User: My starting design is an antibody Fv: VH: EVQLVQSGAEVKKPGESLKISCKGSGYNFNDHDIGWVRQMPGEGLEWLGIINPLFNKTKYSPSFQGQVTISVDKSINTAYLHWSSLKASDTAMYFCARTRKGVKSNGFSKVYFDPWGQGTLVTVSS VL: EIQMTQSPSTLSASVGDRVTITCRASQSISKYLAWYQQKPGKAPKLLIYKASNLQSGVPSRFSASGSGTEFTLTISGLQPDDFATYYCQQAYSTPFAFGQGTKVEIK

Its target is a bacterial restriction endonuclease domain-containing protein: MDVPTATQFAICIRSDDPDLLTPRKIYQILPDTSAARSSYLRVVDNEGEDYLYPSQCFIRVEFAPDIERVLLQVP

Backbone model:
Amino acid sequence: MDVPTATQFAICIRSDDPDLLTPRKIYQILPDTSAARSSYLRVVDNEGEDYLYPSQCFIRVEFAPDIERVLLQVP
Amino acid sequence: EVQLVQSGAEVKKPGESLKISCKGSGYNFNDHDIGWVRQMPGEGLEWLGIINPLFNKTKYSPSFQGQVTISVDKSINTAYLHWSSLKASDTAMYFCARTRKGVKSNGFSKVYFDPWGQGTLVTVSS
Amino acid sequence: EIQMTQSPSTLSASVGDRVTITCRASQSISKYLAWYQQKPGKAPKLLIYKASNLQSGVPSRFSASGSGTEFTLTISGLQPDDFATYYCQQAYSTPFAFGQGTKVEIK
Repeated sequence: MDVPTATQFAICIRSDDPDLLTPRKIYQILPDTSAARSSYLRVVDNEGEDYLYPSQCFIRVEFAPDIERVLLQVP
Repeated sequence: EVQLVQSGAEVKKPGESLKISCKGSGYNFNDHDIGWVRQMPGEGLEWLGIINPLFNKTKYSPSFQGQVTISVDKSINTAYLHWSSLKASDTAMYFCARTRKGVKSNGFSKVYFDPWGQGTLVTVSS
Repeated sequence: EIQMTQSPSTLSASVGDRVTITCRASQSISKYLAWYQQKPGKAPKLLIYKASNLQSGVPSRFSASGSGTEFTLTISGLQPDDFATYYCQQAYSTPFAFGQGTKVEIK
């Protein structure tokens, strides 16, 4: 049984508010079982705060651990 | 354009029931919470409560708990504020307001209101 | 519950003046504070979120700062359109609370 990682990533493919989410930008996804059941993702947005966004606005991506570490260090 | 449009002014007598509405347009209704704010004549703003339409969860100000009911009808993108029995002290302007950002799974924090509805004047007199 | 206190309650100033309104929280709210403008008979309008961020469409003569328990709103170069009542709001946790308001009157 796979244990969810502490950090996941997705690429935004559609945004209703470009101040909060930029298309083609990579975003950090946080674990949230309630969001997953509702077809939403818990996303750290452009303002650095986590909210629920529709999952269809994103494509999930997996990175190798060394790449994830670098992405988490970029401001 | 994101808009909140409220139902029209009401003139009521004490003891009557009332349900005022707030219809959202220009955005996905489930993506934002709706708050209600009261302004008594000549006075400041008082937060009444907030509803998360995605999970249908509410939080009330302790001062108003049990005095009003907040609800939504997601099929028509509408939030409601409901009194079962109005009092003269309920005379005020009532605003609905959308949260600037989206919803959270559990609870309410970091809430800023934008935009606001135009307000509904409720007058309760004998 | 977090209480918000604004000062002054009323402020008289001339066009072109620099005015400052203060807001004090009864406990730390970090930077989770909003400022609103309300004109008579109208709905409030969001000016500032997260203590210092200017909402889109708000003139640059508005600025704000603060964190913890002390916050300020500054209007640099007061205009006739700035005649209004201003409210701070703690955004940290429920129950959300507004300051009592500051009425800005033109002298």

How does it sit?

Reply: Heavy-chain CDR3 lies along the target strand carrying Tyr51 and Leu52, with basic side chains facing the target's Asp45, Glu47 and Glu49. Heavy-chain CDR1 and CDR2 meet target Tyr40, while light-chain Lys50 pairs with target Glu49.

Numbering is sequential along each chain, and residues without a chain label are the target's. Each step modifies the template, the best design so far, which only an improvement replaces. All structures and binding outcomes here are computed predictions, not measurements.

User: What about serine in place of heavy-chain Lys104, which touches Tyr51 and hydrogen-bonds to Asp50's backbone?

Reply: The modelled interface holds steady. Serine only grazes Tyr51, but heavy-chain Lys110 takes over both contacts, perhaps compensating.

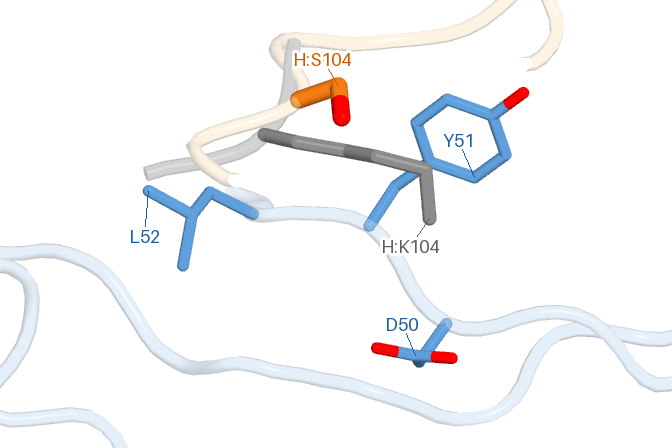
Heavy-chain Lys104 (old, gray) and serine (new, orange) beside target Asp50, Tyr51 and Leu52 (blue). These views use one predicted model apiece and draw its polar contacts as dashes; the text counts only contacts that most of the models share.

User: And leucine in place of heavy-chain Gly102, which brushes Tyr51?

Reply: The modelled interface deteriorates. No reliable pose emerges, so contacts cannot explain why.

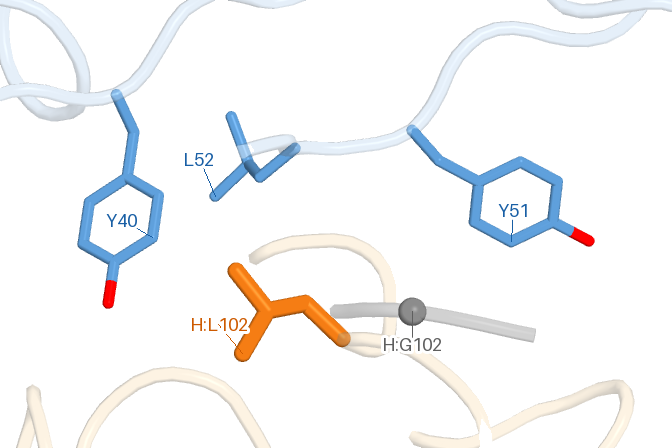
Leucine replacing heavy-chain Gly102, near Tyr40, Tyr51 and Leu52.

User: Asparagine in place of both heavy-chain Phe55, which rests on Ser34 and Leu52, and heavy-chain Arg100, which salt-bridges Glu47?

Reply: The modelled interface deteriorates, and the pose is uncertain. Losing aromatic packing, charge pairing or both could be responsible.

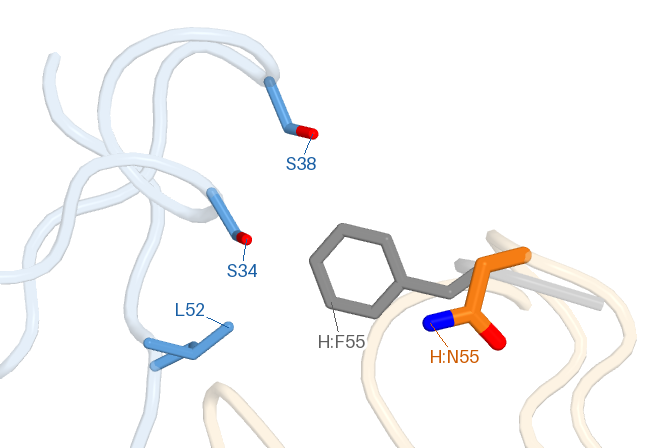
Asparagine replacing heavy-chain Phe55, overlaid on the template's pose near Ser34, Ser38 and Leu52.

User: Asparagine in place of heavy-chain Arg100 again, with arginine in place of light-chain Tyr32, which grazes Glu49?

Reply: Here the modelled interface deteriorates sharply, with no dependable placement. Both steps removing the heavy-chain arginine fare poorly, suggesting its salt bridge matters, though neither isolates it.

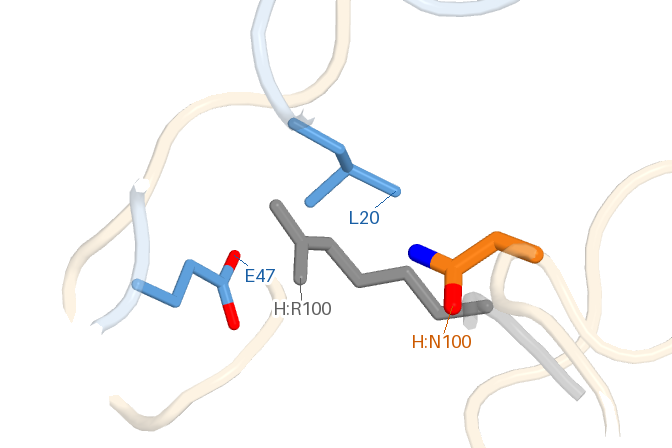
Asparagine replacing heavy-chain Arg100, near Leu20 and Glu47.

User: Heavy-chain Asp31 hydrogen-bonds to Tyr40, touches Pro54 and lies near Asp16. What about valine there, with asparagine in place of heavy-chain Lys104, Asp50's partner?

Reply: Little changes in the modelled interface overall. Valine lies against Tyr40 and Pro54, asparagine hydrogen-bonds to Arg42, and heavy-chain Lys110 salt-bridges Asp50. These gains may offset the lost bonds.

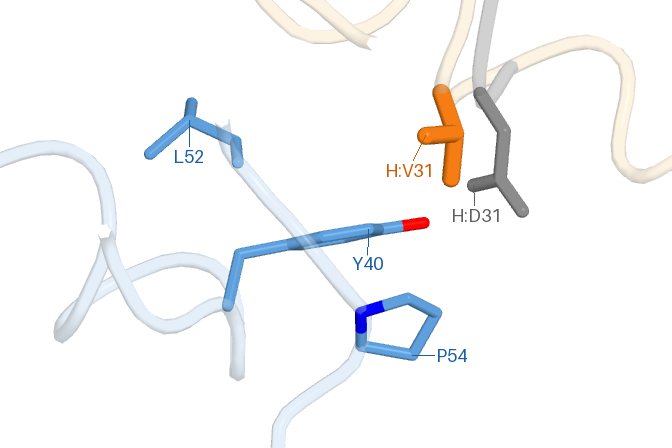
Valine replacing heavy-chain Asp31, near Tyr40, Leu52 and Pro54.

User: Arginine in place of heavy-chain Lys101, which touches Leu20 and Tyr51 and salt-bridges Asp45, Glu47 and Glu49?

Reply: The modelled interface stays level. Arginine keeps those bridges and the Tyr51 contact, so one long cation apparently stands in for another.

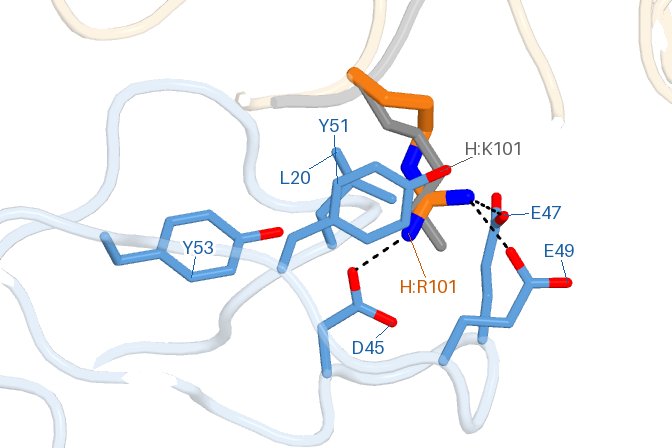
Arginine replacing heavy-chain Lys101, near Asp45, Glu47, Glu49 and Tyr51.

User: Glutamine in place of heavy-chain Asn30, which skims Tyr40, plus leucine in place of heavy-chain Gly102, beside Tyr51?

Reply: The modelled interface deteriorates, without a trustworthy pose. Leucine alone does likewise, so it may be sufficient cause.

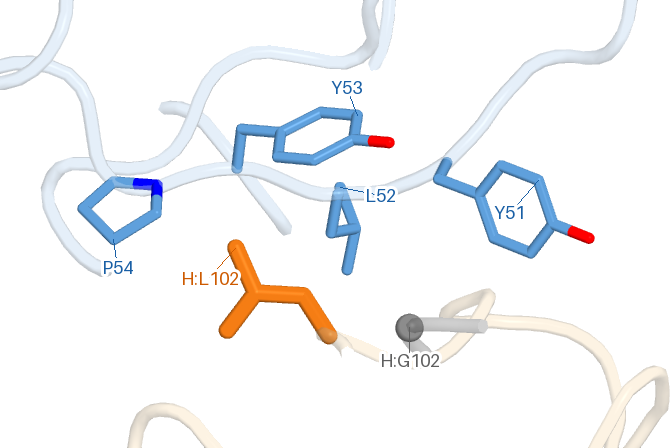
Leucine replacing heavy-chain Gly102, near Tyr51, Leu52, Tyr53 and Pro54.

User: Isoleucine in place of heavy-chain Leu54, which leans on Tyr40?

Reply: This substitution makes the modelled interface deteriorate and leaves the pose unresolved. Branching nearer the backbone might fit the ring less well.

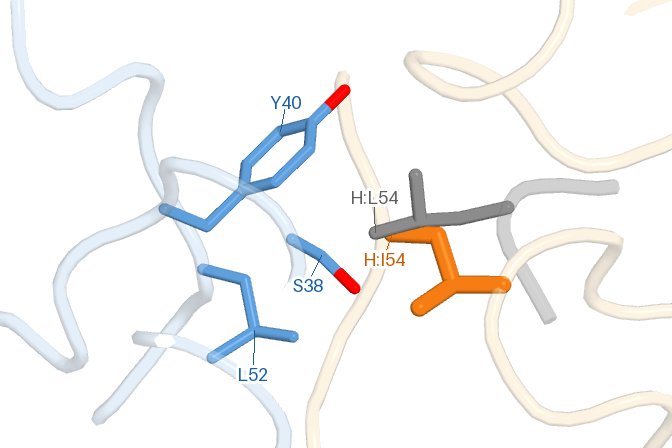
Isoleucine replacing heavy-chain Leu54, near Ser38, Tyr40 and Leu52.

User: Phenylalanine in place of heavy-chain Gly102 and threonine in place of heavy-chain Lys104, both neighbours of Tyr51?

Reply: The modelled interface is about as good as before. Phenylalanine nestles against Tyr40 and Leu52, making a backbone hydrogen bond with the latter, while threonine hardly reaches the target. Bulk alone therefore seems not to explain the earlier leucine result.

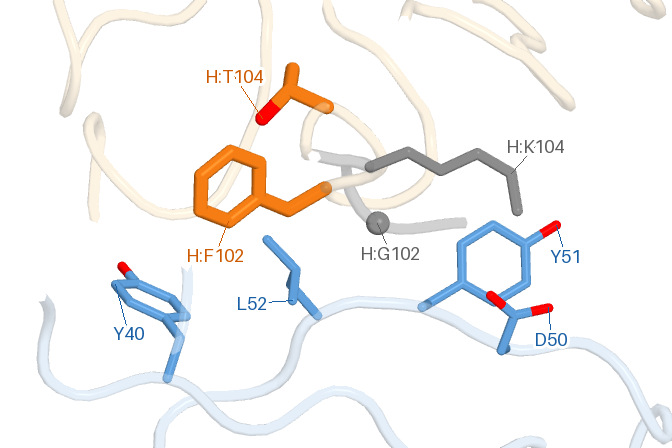
Phenylalanine and threonine replacing heavy-chain Gly102 and Lys104, near target Tyr40, Asp50, Tyr51 and Leu52.

User: Serine in place of heavy-chain Phe55, the ring against Ser34 and Leu52?

Reply: The modelled interface deteriorates. No pose is convincing, but small, polar serine probably cannot cover Leu52 as the ring does.

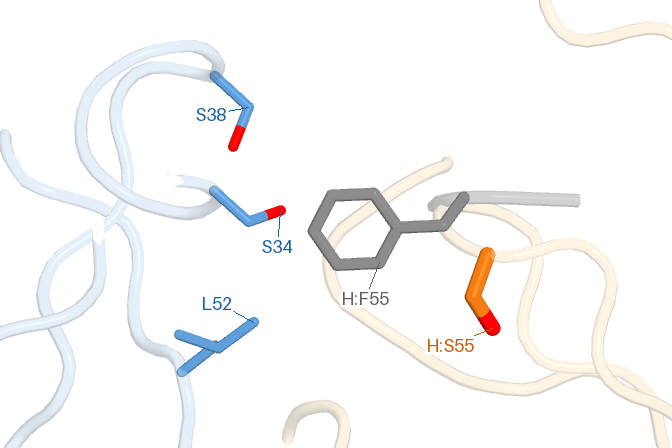
Serine replacing heavy-chain Phe55, near Ser34, Ser38 and Leu52.

User: Lysine in place of heavy-chain His32, which has no stable target contact?

Reply: The modelled interface improves, and this becomes the template. Lysine makes no lasting contact either, and heavy-chain Lys110 loses its backbone bond to Tyr51, so contacts don't explain the gain. Extra positive charge may suit this acidic surface.

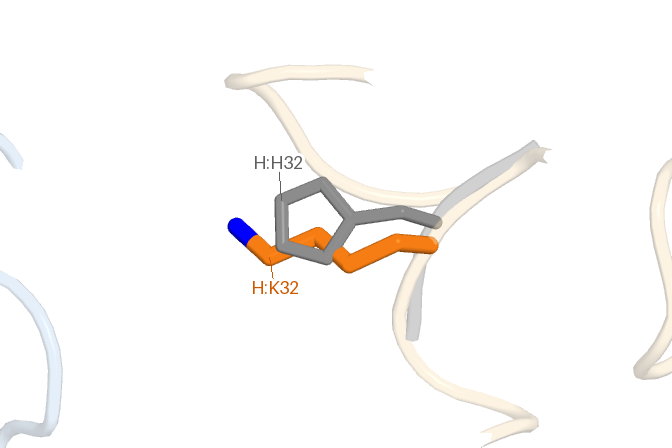
Lysine replacing heavy-chain His32, with no target residue close enough to draw.

User: Serine in place of heavy-chain Lys101, which bridges the acidic cluster, and threonine in place of heavy-chain Ser105, which hydrogen-bonds to Asp32?

Reply: The modelled interface neither improves nor deteriorates appreciably. Serine touches and hydrogen-bonds to Tyr51, and threonine keeps the Asp32 bond. That lysine's salt bridges look dispensable here.

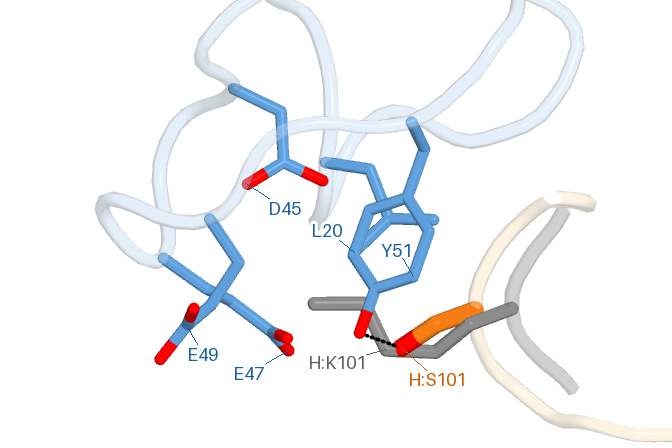
Serine replacing heavy-chain Lys101, near Asp45, Glu47, Glu49 and Tyr51.

User: Serine in place of heavy-chain Asp31 and leucine in place of heavy-chain Ser105, hydrogen-bond partners of Tyr40 and Asp32 respectively?

Reply: The modelled interface deteriorates greatly. Serine still meets Tyr40 and Pro54, but leucine gives up Asp32 for Ser34, which heavy-chain Phe55 no longer contacts. The missing hydrogen bond may contribute, though neither substitution is isolated.

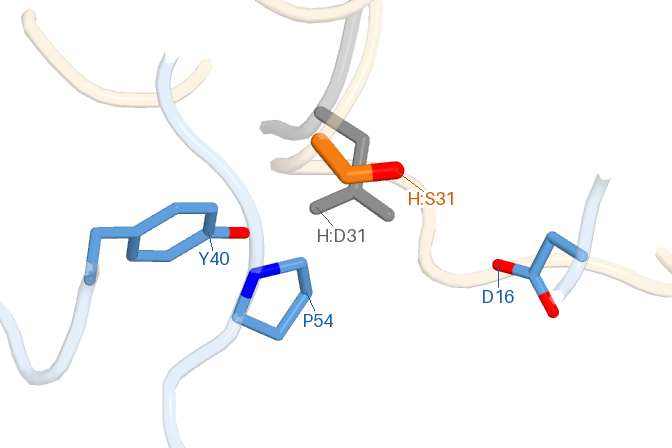
Serine replacing heavy-chain Asp31, near Asp16, Tyr40 and Pro54.

User: Tyrosine in place of heavy-chain Leu54, against Tyr40, and valine in place of heavy-chain Ser105, bonded to Asp32?

Reply: With this pair the modelled interface deteriorates. Tyrosine contacts Ser38 and Tyr40, and valine contacts Ser34 and Leu52. The added packing may not repay losing the Asp32 bond, or tyrosine may fit poorly.

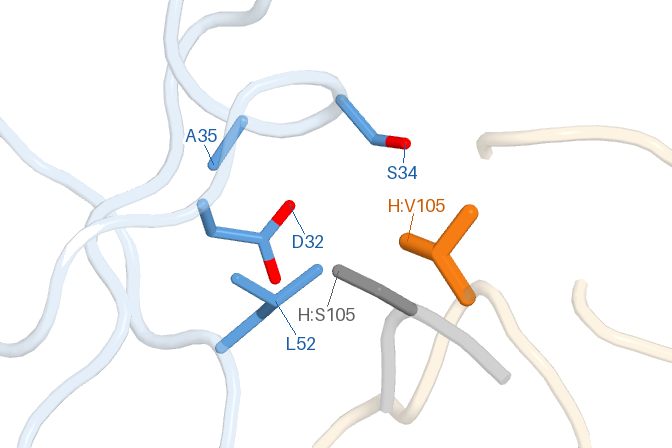
Valine replacing heavy-chain Ser105, near Asp32, Ser34, Ala35 and Leu52.

User: Tyrosine in place of heavy-chain Asn30 and threonine in place of heavy-chain Gly102, which lightly touch Tyr40 and Tyr51 respectively?

Reply: The modelled interface deteriorates markedly. Tyrosine only skims Tyr40, while threonine hydrogen-bonds to Leu52's backbone and touches Tyr53. These contacts don't explain the loss; a beta-branched residue might strain the loop.

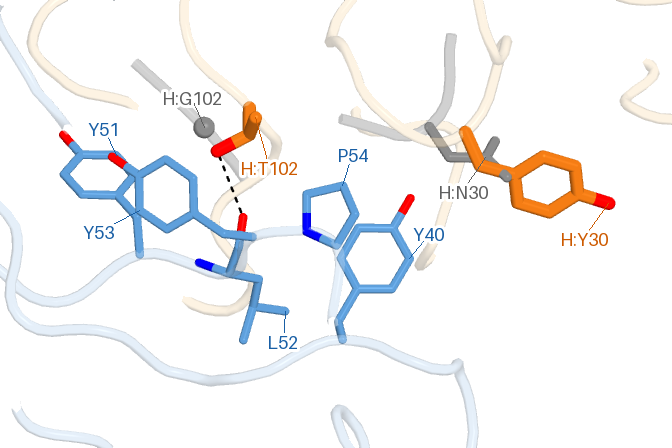
Tyrosine and threonine replacing heavy-chain Asn30 and Gly102, near target Tyr40, Tyr51, Leu52 and Tyr53.

User: Asparagine in place of heavy-chain Asp31, near Asp16, and threonine in place of heavy-chain Lys101, amid the acidic cluster?

Reply: The modelled interface improves, and both enter the template. Asparagine keeps the Tyr40 bond and Pro54 contact, plausibly easing repulsion from Asp16. Threonine rests on Tyr51 without the salt bridges. Neither can be credited separately.

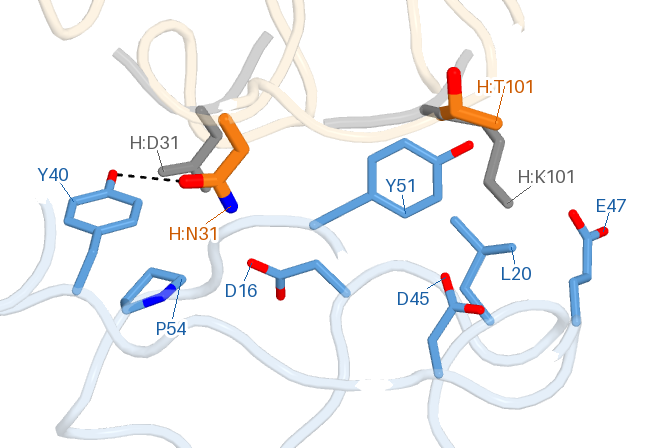
Asparagine and threonine replacing heavy-chain Asp31 and Lys101, near target Asp16, Tyr40, Tyr51 and Pro54.

User: Which design is best overall?

Reply: The one carrying heavy-chain Asn31, Lys32 and Thr101: VH: EVQLVQSGAEVKKPGESLKISCKGSGYNFNNKDIGWVRQMPGEGLEWLGIINPLFNKTKYSPSFQGQVTISVDKSINTAYLHWSSLKASDTAMYFCARTRTGVKSNGFSKVYFDPWGQGTLVTVSS VL: EIQMTQSPSTLSASVGDRVTITCRASQSISKYLAWYQQKPGKAPKLLIYKASNLQSGVPSRFSASGSGTEFTLTISGLQPDDFATYYCQQAYSTPFAFGQGTKVEIK

Its modelled interface improves greatly on the start and is predicted with moderate confidence. Heavy-chain Lys32 now salt-bridges Asp17.

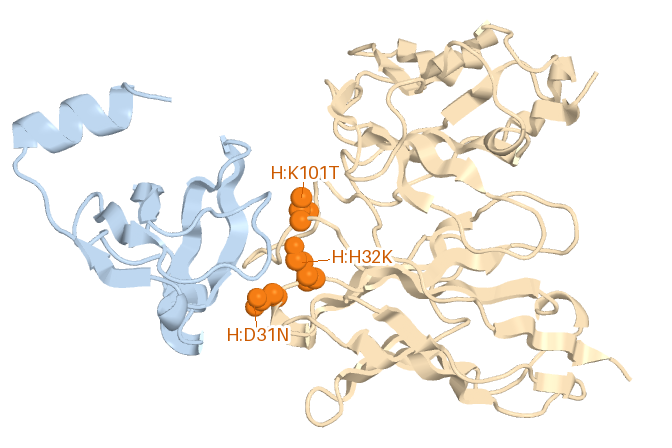
The final complex, target pale blue and binder pale orange, with substituted side chains as orange spheres.

User: What does this target want from a binder?

Reply: The predictions favor hydrophobic packing bordered by polar contacts: heavy-chain Leu54 on Tyr40, an aromatic ring at heavy-chain 55 over Leu52, heavy-chain Val103 pairing backbones with Leu52, and a small hydroxyl side chain at heavy-chain 105 for Asp32.

They favor positive charges at heavy-chain 32 and 100, facing Asp17 and Glu47, while heavy-chain Lys110 and light-chain Lys50, never varied, engage Glu49. A neutral amide at heavy-chain 31 does well together with threonine at heavy-chain 101, and heavy-chain 104 appears tolerant.

They disfavor isoleucine at heavy-chain 54, small polar residues at heavy-chain 55 and leucine at heavy-chain 102, where glycine is the safer choice. Paired substitutions also caution, less certainly, against threonine at heavy-chain 102, hydrophobic residues at heavy-chain 105 and removing heavy-chain Arg100.